# Reworking a helical minibinder against Malassezia peroxin-7

The surface covered on Malassezia peroxin-7 consisted mostly of loops, with exposed aromatic side chains amid acidic and basic ones. A 71-residue minibinder lay across it, using its first and third helices. Every structure and binding outcome described here was computed rather than measured.

Target sequence: MMSVGGEVLSLDWNKYRPMTLATGSTDRAVKVWDMRKSAGGMAAAAPVTESTVLVGHQYAVRGLAWSTHQPSILASASYDMSVRIWNVDDAPPSHQVSVLNTPRMVYPMHKEFVVGVAWSLFEPGLLASTSWDTETHVWPAAA

Starting binder: RTREERIQELFSFFERLLRIVRRNKGNVTYEDVREALTKFIEKIAEDEDERREMERLGERFMRHIARLLRR

This is the structural model for those sequences.
């Protein structure tokens, strides 16, 4: 069982890394889970814990999407009106939970809460983000 | 409980209100939602700066509610 602070508002399975899941929560954290370590640890009788926490959003995280072309790239959309682009492999090593506080990019241009993100399937690095101002922005978020 | 936890509760309340509005469009008014939100903020805010932050977030939320309920 995964323990997540606050209410989980979004999740996405990594498209390349089996058993890797990201969750976004009202506690403003983005968490990355490696269920293979947790599944392998069932005999150890330990609860599932996140492997990495991505910190920096000011408010709840409403939307998430793993890149369609780059296995380690994750986009997060927040009630703080920003989208953050993370390379989860930038997280420093840790004995327990890695903490990453440095996104590759912060997109601050939406004027209301950002509630959705989606990567183009065919144009590498192209991201669409949607906001409650009824606007969808399409922009190059990764190379 | 901390300020961070109280802000977290506000966003959880937003999500709850959205579910109610979506399920009950003909029976829930803008004024019903605003009253509920005002009471919630009054209940949980512990200082003036926190209340102001919650009210700013609430105004953005209520703009979205107005769009959802517009006929």
């Amino acid at each position: 069982m995964m323990s997540v602070g606050g209410e989980v508002l979004s999740l996405d399975w990594n498209k390349y890394r089996p058993m890797t899941l990201a969750t976004g929560s009202t506690d403003r954290a983005v968490k990355v889970w490696d269920m293979r370590k947790s599944a392998g640890g069932m005999a150890a009788a330990a609860p599932v814990t996140e492997s990495t926490v991505l910190v920096g959003h000011q408010y709840a995280v409403r939307g998430l999407a793993w890149s369609t072309h780059q296995p380690s790239i994750l986009a997060s959309a927040s009630y703080d009106m920003s989208v953050r682009i993370w390379n989860v492999d930038d997280a420093p090593p840790s004995h327990q939970v890695s903490v990453l506080n440095t996104p590759r990019m912060v997109y601050p241009m939406h004027k209301e809460f950002v509630v959705g993100v989606a990567w183009s399937l065919f144009e590498p690095g192209l991201l669409a983000s949607t906001s409650w101002d009824t606007e969808t922005h399409v922009w190059p978020a990764a190379a | 409980r901390t300020r961070e936890e109280r802000i977290q509760e506000l966003f959880s309340f937003f999500e709850r209100l959205l579910r109610i509005v979506r399920r009950n469009k003909g029976n829930v008014t803008y004024e019903d939602v605003r009253e509920a939100l005002t009471k919630f903020i009054e209940k949980i805010a512990e200082d003036e700066d926190e209340r102001r932050e919650m009210e700013r977030l609430g105004e953005r939320f209520m703009r979205h509610i107005a769009r959802l309920l517009r006929r």

A script chose the substitutions and applied each set to the working design, the best binder so far. Substituted residues always belong to the binder.

## Variant 1

Leucine in place of Phe14, glutamine in place of Arg60, tryptophan in place of Phe61 and threonine in place of Arg67 likely disfavored complex formation strongly. No reliable complex emerged. Arg60 had paired with target Glu112, while Phe61 and Arg67 had engaged target Trp132, so the third helix may have lost several supports at once.

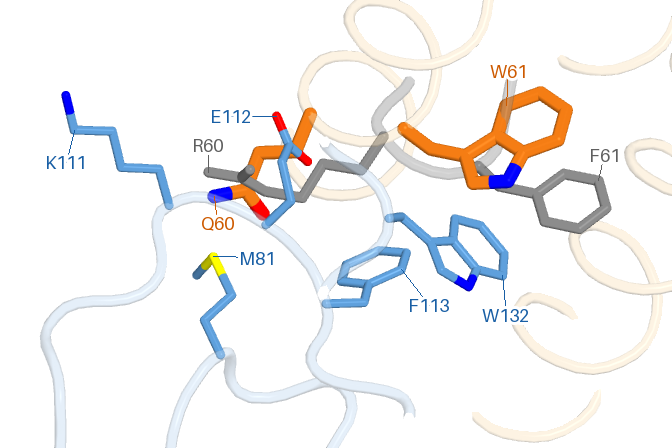
Gln60 and Trp61 near target Glu112, Phe113 and Trp132, with old side chains gray, new ones orange and target residues blue. Each close-up shows one of several predicted models, with close polar atoms joined by dashes; some don't hold up in repeat predictions, and the text doesn't count them.

## Variant 2

With methionine in place of Glu4 and histidine in place of both Gln8 and Arg67, the binder appeared to underperform the working design. Met4 still touched target Arg28 but could form no salt bridge, and His8 kept the packing on target Thr26 and Asp27. His67 gave up the hydrogen bond to target Trp132's backbone, perhaps for lack of reach.

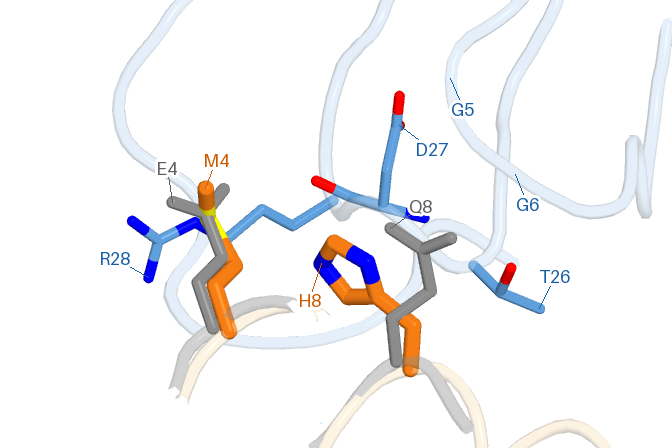
His8 and Met4 beside target Thr26, Asp27 and Arg28.

## Variant 3

The change to glutamine in place of Glu4, tyrosine in place of Ile7 and lysine in place of Arg60 was predicted to be neutral for binding. Gln4 exchanged its salt bridge for a hydrogen bond to target Asp27's backbone, and Tyr7 stayed against target Tyr59. Lys60 kept its packing but lost arginine's polar links. New contacts from binder Phe14 may have compensated.

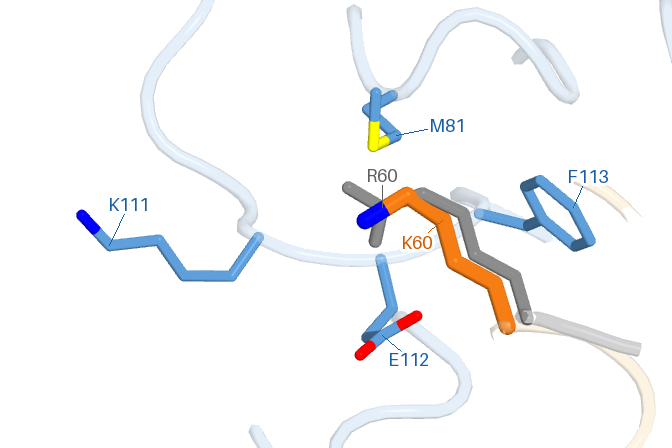
Lys60 among target Met81, Glu112 and Phe113.

## Variant 4

Glutamine in place of Glu4, glutamate in place of Ala36 and histidine in place of Arg60 presumably made the binder superior to the working design. Gln4 hydrogen-bonded to target Arg28, while Glu36 made no lasting contact. His60 lay against target Met81 and Phe113 and hydrogen-bonded to target Glu112. A compact polar ring plausibly suited that mixed patch, though its effect was not isolated. This became the working design.

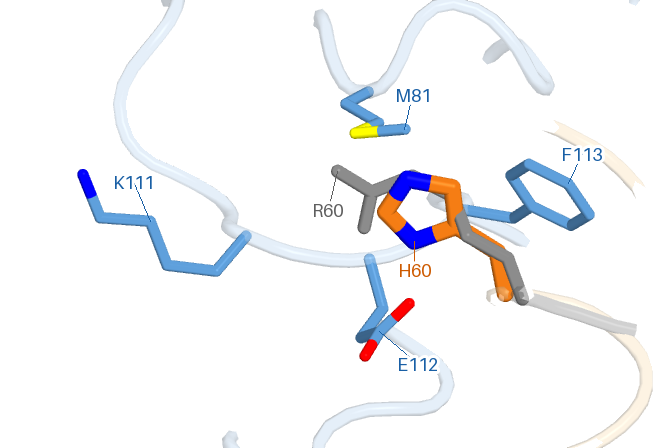
His60 among target Met81, Glu112 and Phe113.

## Variant 5

For alanine in place of both Phe11 and Arg52, with arginine in place of Glu35, the computed call was no difference. Ala11 surrendered the ring's contacts with target Tyr59, Ala60 and Phe113, and sat against target Thr26 and Tyr79. Binder Phe14 also reached that tyrosine, perhaps offsetting the loss. Positions 35 and 52 stayed clear of the target.

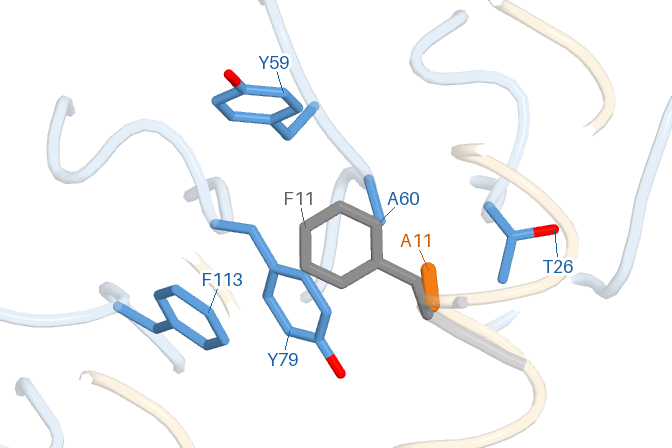
Ala11 with target Thr26, Tyr59 and Tyr79.

## Variant 6

Glutamate in place of Gln4 and arginine in place of both Gln8 and Ser12 likely disfavored complex formation. Glu4 formed a salt bridge with target Arg28, and Arg12 with target Glu7. However, binder Arg19 lost its own pairing with that glutamate, Arg8 left target Asp27, and binder Arg67 lost its backbone hydrogen bond. The new charge pairs apparently did not repay these losses.

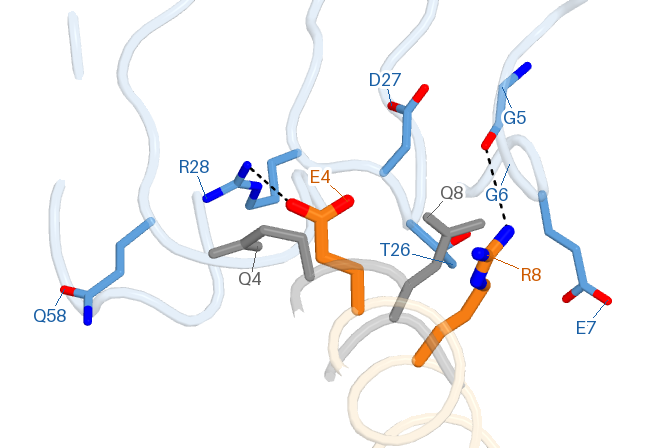
Arg8 and Glu4 near target Thr26, Asp27 and Arg28.

## Variant 7

With alanine in place of both Phe11 and Arg70, glycine in place of Leu18 and glutamine in place of Arg71, the binder appeared to outbind the working design, and it took over that role. Ala11 and binder Phe14 again shared target Tyr79, and binder Arg67 gained a salt bridge to target Glu112. Gly18 lost leucine's contact with target Trp132, while positions 70 and 71 made none. Smaller side chains may have let the helices settle better, but Ala11 had brought no gain in variant 5 and cannot take sole credit.

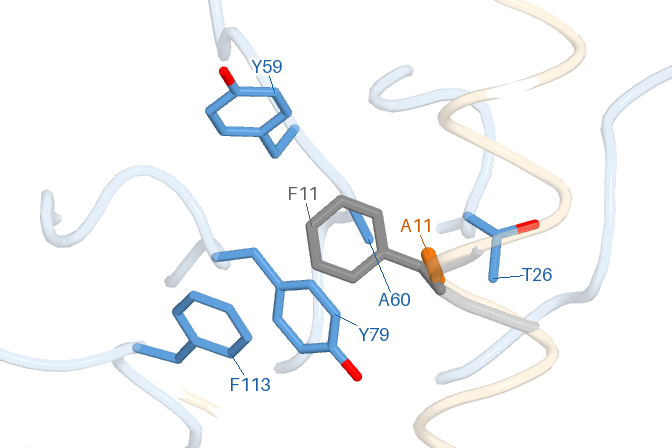
Ala11 near target Thr26, Tyr79 and Phe113.

## Variant 8

The change to lysine in place of Glu9 and tyrosine in place of Phe14, Leu57 and His64 was predicted to hurt binding badly. The complex could not be modelled reliably. Phe14 had rested on target Tyr79 and Phe113, Leu57 on target Tyr59 and Phe113, and His64 on target Trp132. Larger, hydroxyl-bearing rings may have crowded these sites.

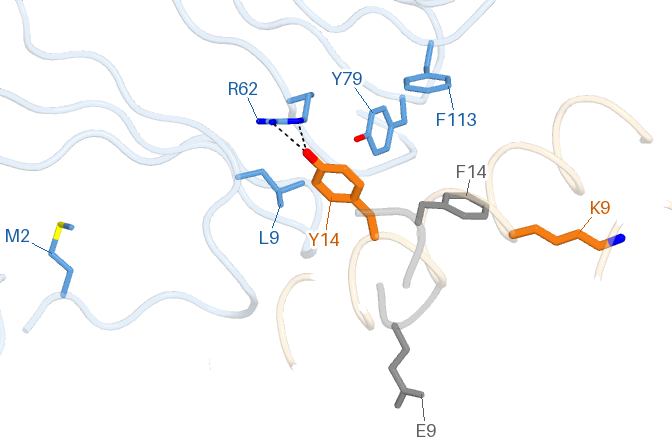
Tyr14 and Lys9 with target Met2, Tyr79 and Phe113.

## Variant 9

Glutamine in place of Glu15 and isoleucine in place of both Phe61 and Arg67 presumably made the binder far inferior to the working design. Its placement was uncertain. Glu15 had paired with target Arg62 and hydrogen-bonded to target Tyr79, and a neutral amide cannot supply that charge. The isoleucines also removed the ring against target Trp132 and the charge facing target Glu112.

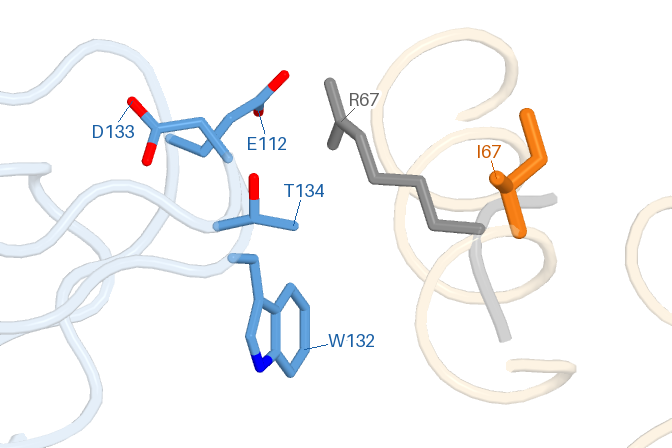
Ile67 overlaid on the earlier design's pose, near target Glu112 and Trp132.

## Variant 10

For histidine in place of Arg3, glutamate in place of Asn24 and valine in place of Ile65, the predicted verdict was no difference. None engaged the target consistently before or after, which probably explains the tolerance.

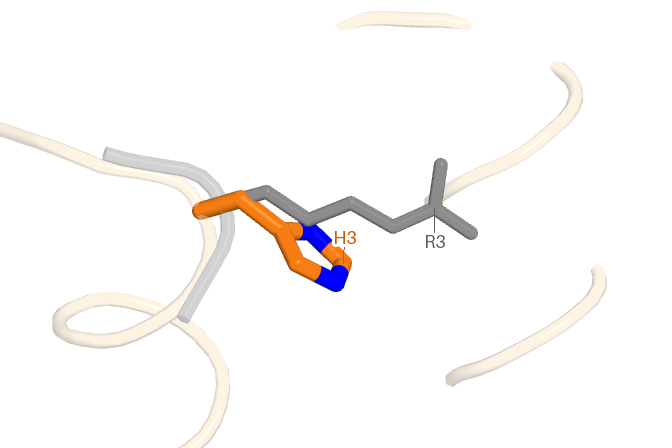
His3, with no target residue close enough to draw.

## Variant 11

Valine in place of Phe14, aspartate in place of Glu15, proline in place of Glu53 and glutamine in place of Leu57 likely disfavored complex formation severely. No convincing arrangement was found. Aspartate kept the charge but may have fallen short of target Arg62. Proline could have distorted the third helix where Glu53 had bonded to target Tyr59, and the other substitutions reduced the nonpolar surface facing target Phe113.

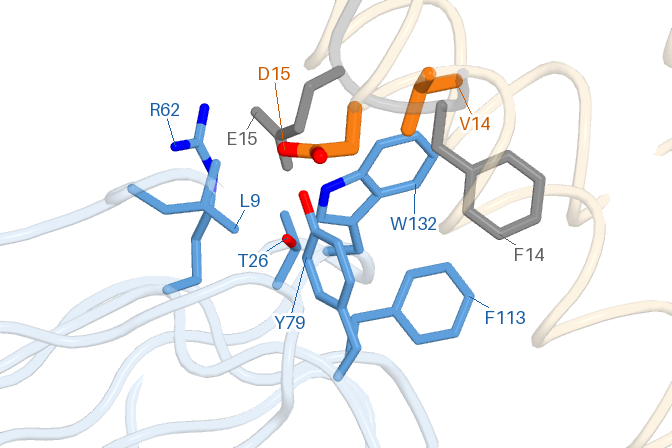
Asp15 and Val14 near target Arg62, Tyr79 and Phe113.

## Variant 12

With aspartate in place of Ala11, methionine in place of Glu15, arginine in place of Glu53 and glutamate in place of Arg67, the binder appeared to fall far below the working design. The model left its position unresolved. Met15 could not pair with target Arg62, Asp11 put charge into a packing site, and Glu67 would probably repel target Glu112.

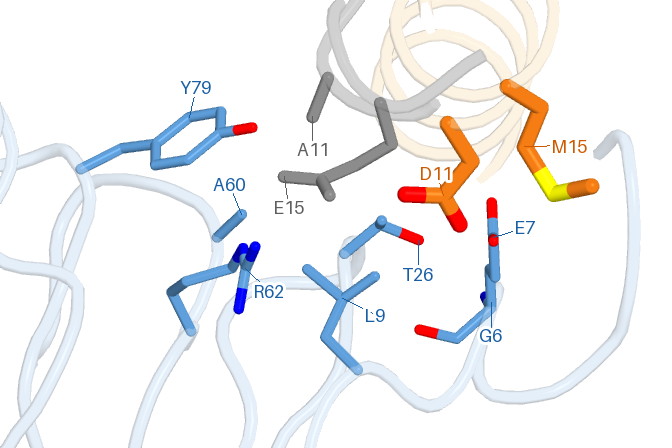
Asp11 and Met15 overlaid on the earlier design's pose, near target Thr26, Arg62 and Tyr79.

## Variant 13

The change to arginine in place of Gln8, alanine in place of Glu9 and tyrosine in place of Glu15 was predicted to hurt binding greatly. No dependable complex formed in the model. Arg8 had still allowed one in variant 6, and Glu9 had no regular partner, so suspicion fell mainly on losing the carboxylate facing target Arg62.

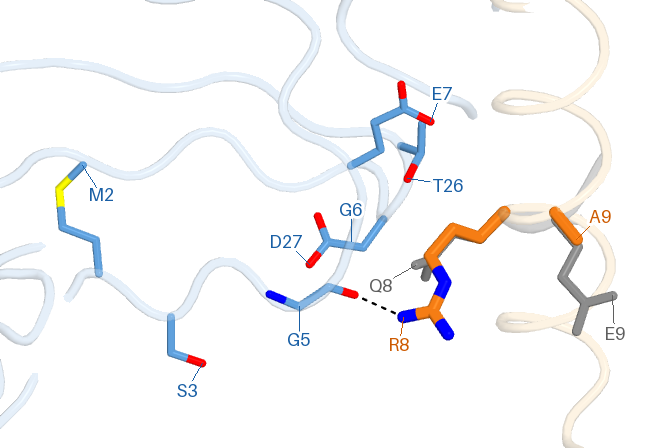
Arg8 and Ala9 near target Glu7, Thr26 and Asp27.

## Variant 14

Glutamine in place of Glu15, phenylalanine in place of Glu53, glycine in place of Arg63 and tyrosine in place of His64 presumably left the binder much inferior to the working design. Its docking was uncertain. The new side chains could not reproduce the salt bridges to target Arg62 and Glu112 or the hydrogen bond to target Tyr59.

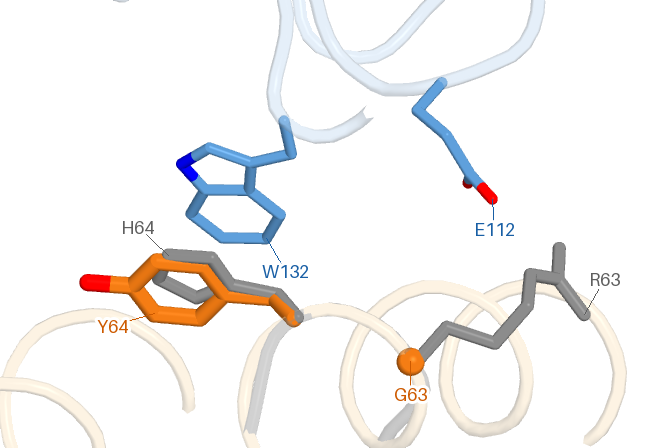
Tyr64 and Gly63 overlaid on the earlier design's pose, beside target Glu112 and Trp132.

## Variant 15

For alanine in place of Gln4, glutamate in place of Gln8 and phenylalanine in place of Ala11, the computed call was worse. Ala4 hardly reached target Arg28, and Glu8 put negative charge beside target Asp27. Phe11 regained its broad contacts, but binder Phe14 left target Tyr79, suggesting that the rings competed for space.

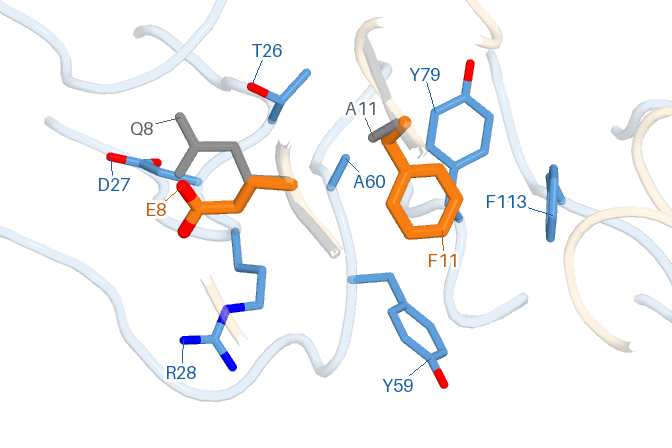
Glu8 and Phe11 near target Asp27, Tyr59 and Tyr79.

## Variant 16

Valine in place of Ile7, phenylalanine in place of Ala11 and leucine in place of Phe14 likely disfavored complex formation. Val7 still met target Tyr59, but Leu14 lost target Tyr79 and Phe113, and binder Arg67 lost its salt bridge. The restored ring at position 11 apparently could not compensate.

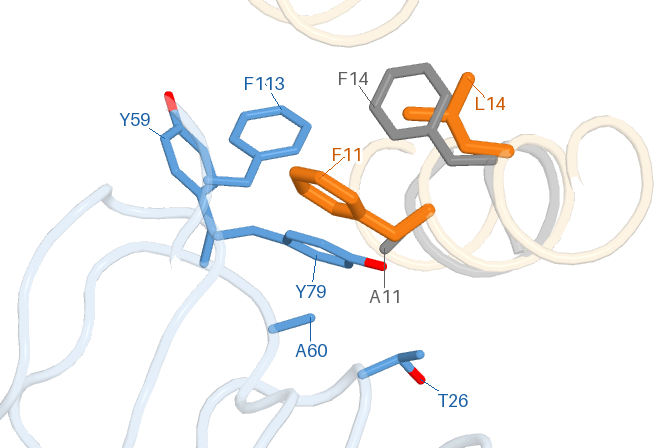
Phe11 and Leu14 near target Tyr59, Tyr79 and Phe113.

## Variant 17

With arginine in place of both Glu9 and Leu17 and glycine in place of Ala66, the binder appeared to match the working design. These positions had no persistent target contacts in either form, and even the charge reversal was tolerated.

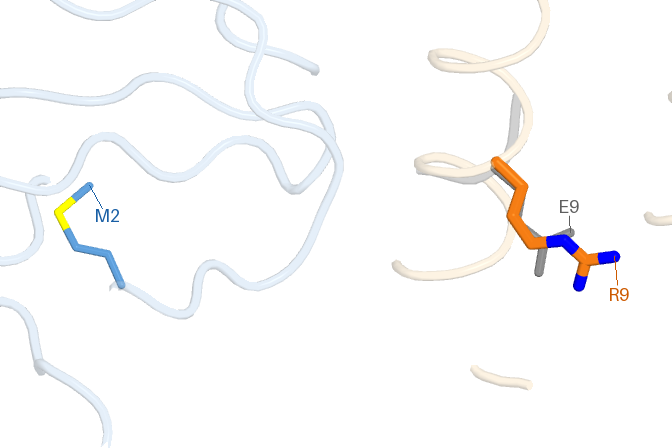
Arg9 near target Met2.

## Variant 18

The change to methionine in place of Ile7, arginine in place of both Gln8 and Ala11, and glutamine in place of Glu15 was predicted to hurt binding heavily. The binder could not be placed reliably. Arg11 may have crowded target Thr26 and Tyr79, while Gln15 removed the charge partner of target Arg62.

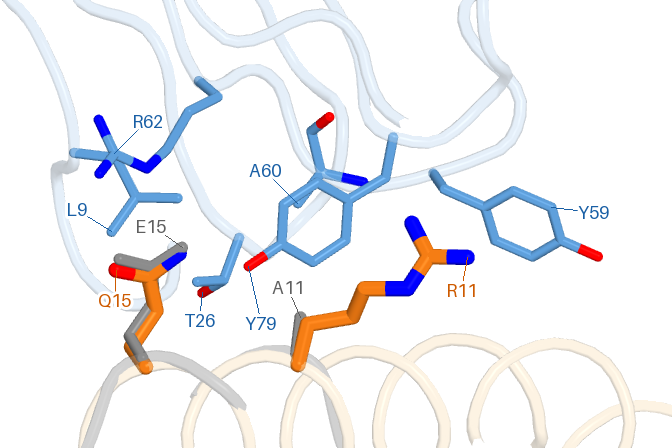
Gln15 and Arg11 overlaid on the earlier design's pose, near target Thr26, Arg62 and Tyr79.

## What the target favored

Variant 7, which also carried the substitutions of variant 4, was the best design. It had a confidently modelled interface and was predicted to bind far better than the starting binder.

Final binder: RTRQERIQELASFFERLGRIVRRNKGNVTYEDVREELTKFIEKIAEDEDERREMERLGEHFMRHIARLLAQ

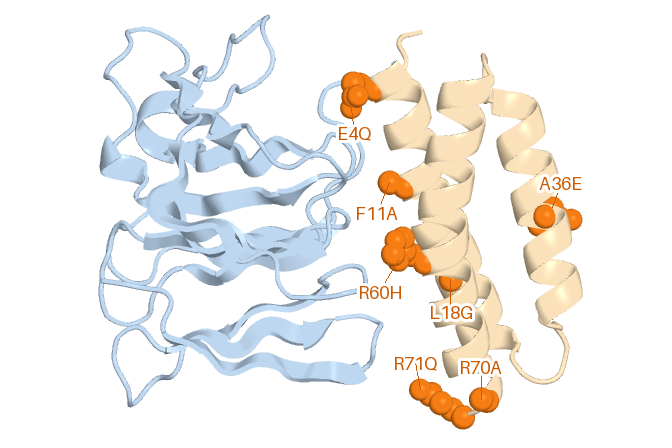
The final complex, with the target pale blue, the binder pale orange and side chains that differ from the start as orange spheres.

On the first helix, the predictions favored glutamate at position 15, facing target Arg62 and Tyr79. Every variant replacing it fared far worse, although none changed it alone. They also favored a small residue at 11 beside phenylalanine at 14, nonpolar packing from 7 onto target Tyr59, and neutral amides at 4 and 8.

On the third helix, the preferred design placed Glu53 and Leu57 against target Tyr59, His60 between target Met81, Glu112 and Phe113, and the rings of Phe61 and His64 on target Trp132. Arg63 and Arg67 supplied positive charge for target Glu112.

The predictions argued against charge at position 11, replacing Phe14, adding bulk at 57, 61 or 64, and removing the arginines at 63 and 67. These cautions all came from combined substitutions. Positions away from the interface were generally more forgiving.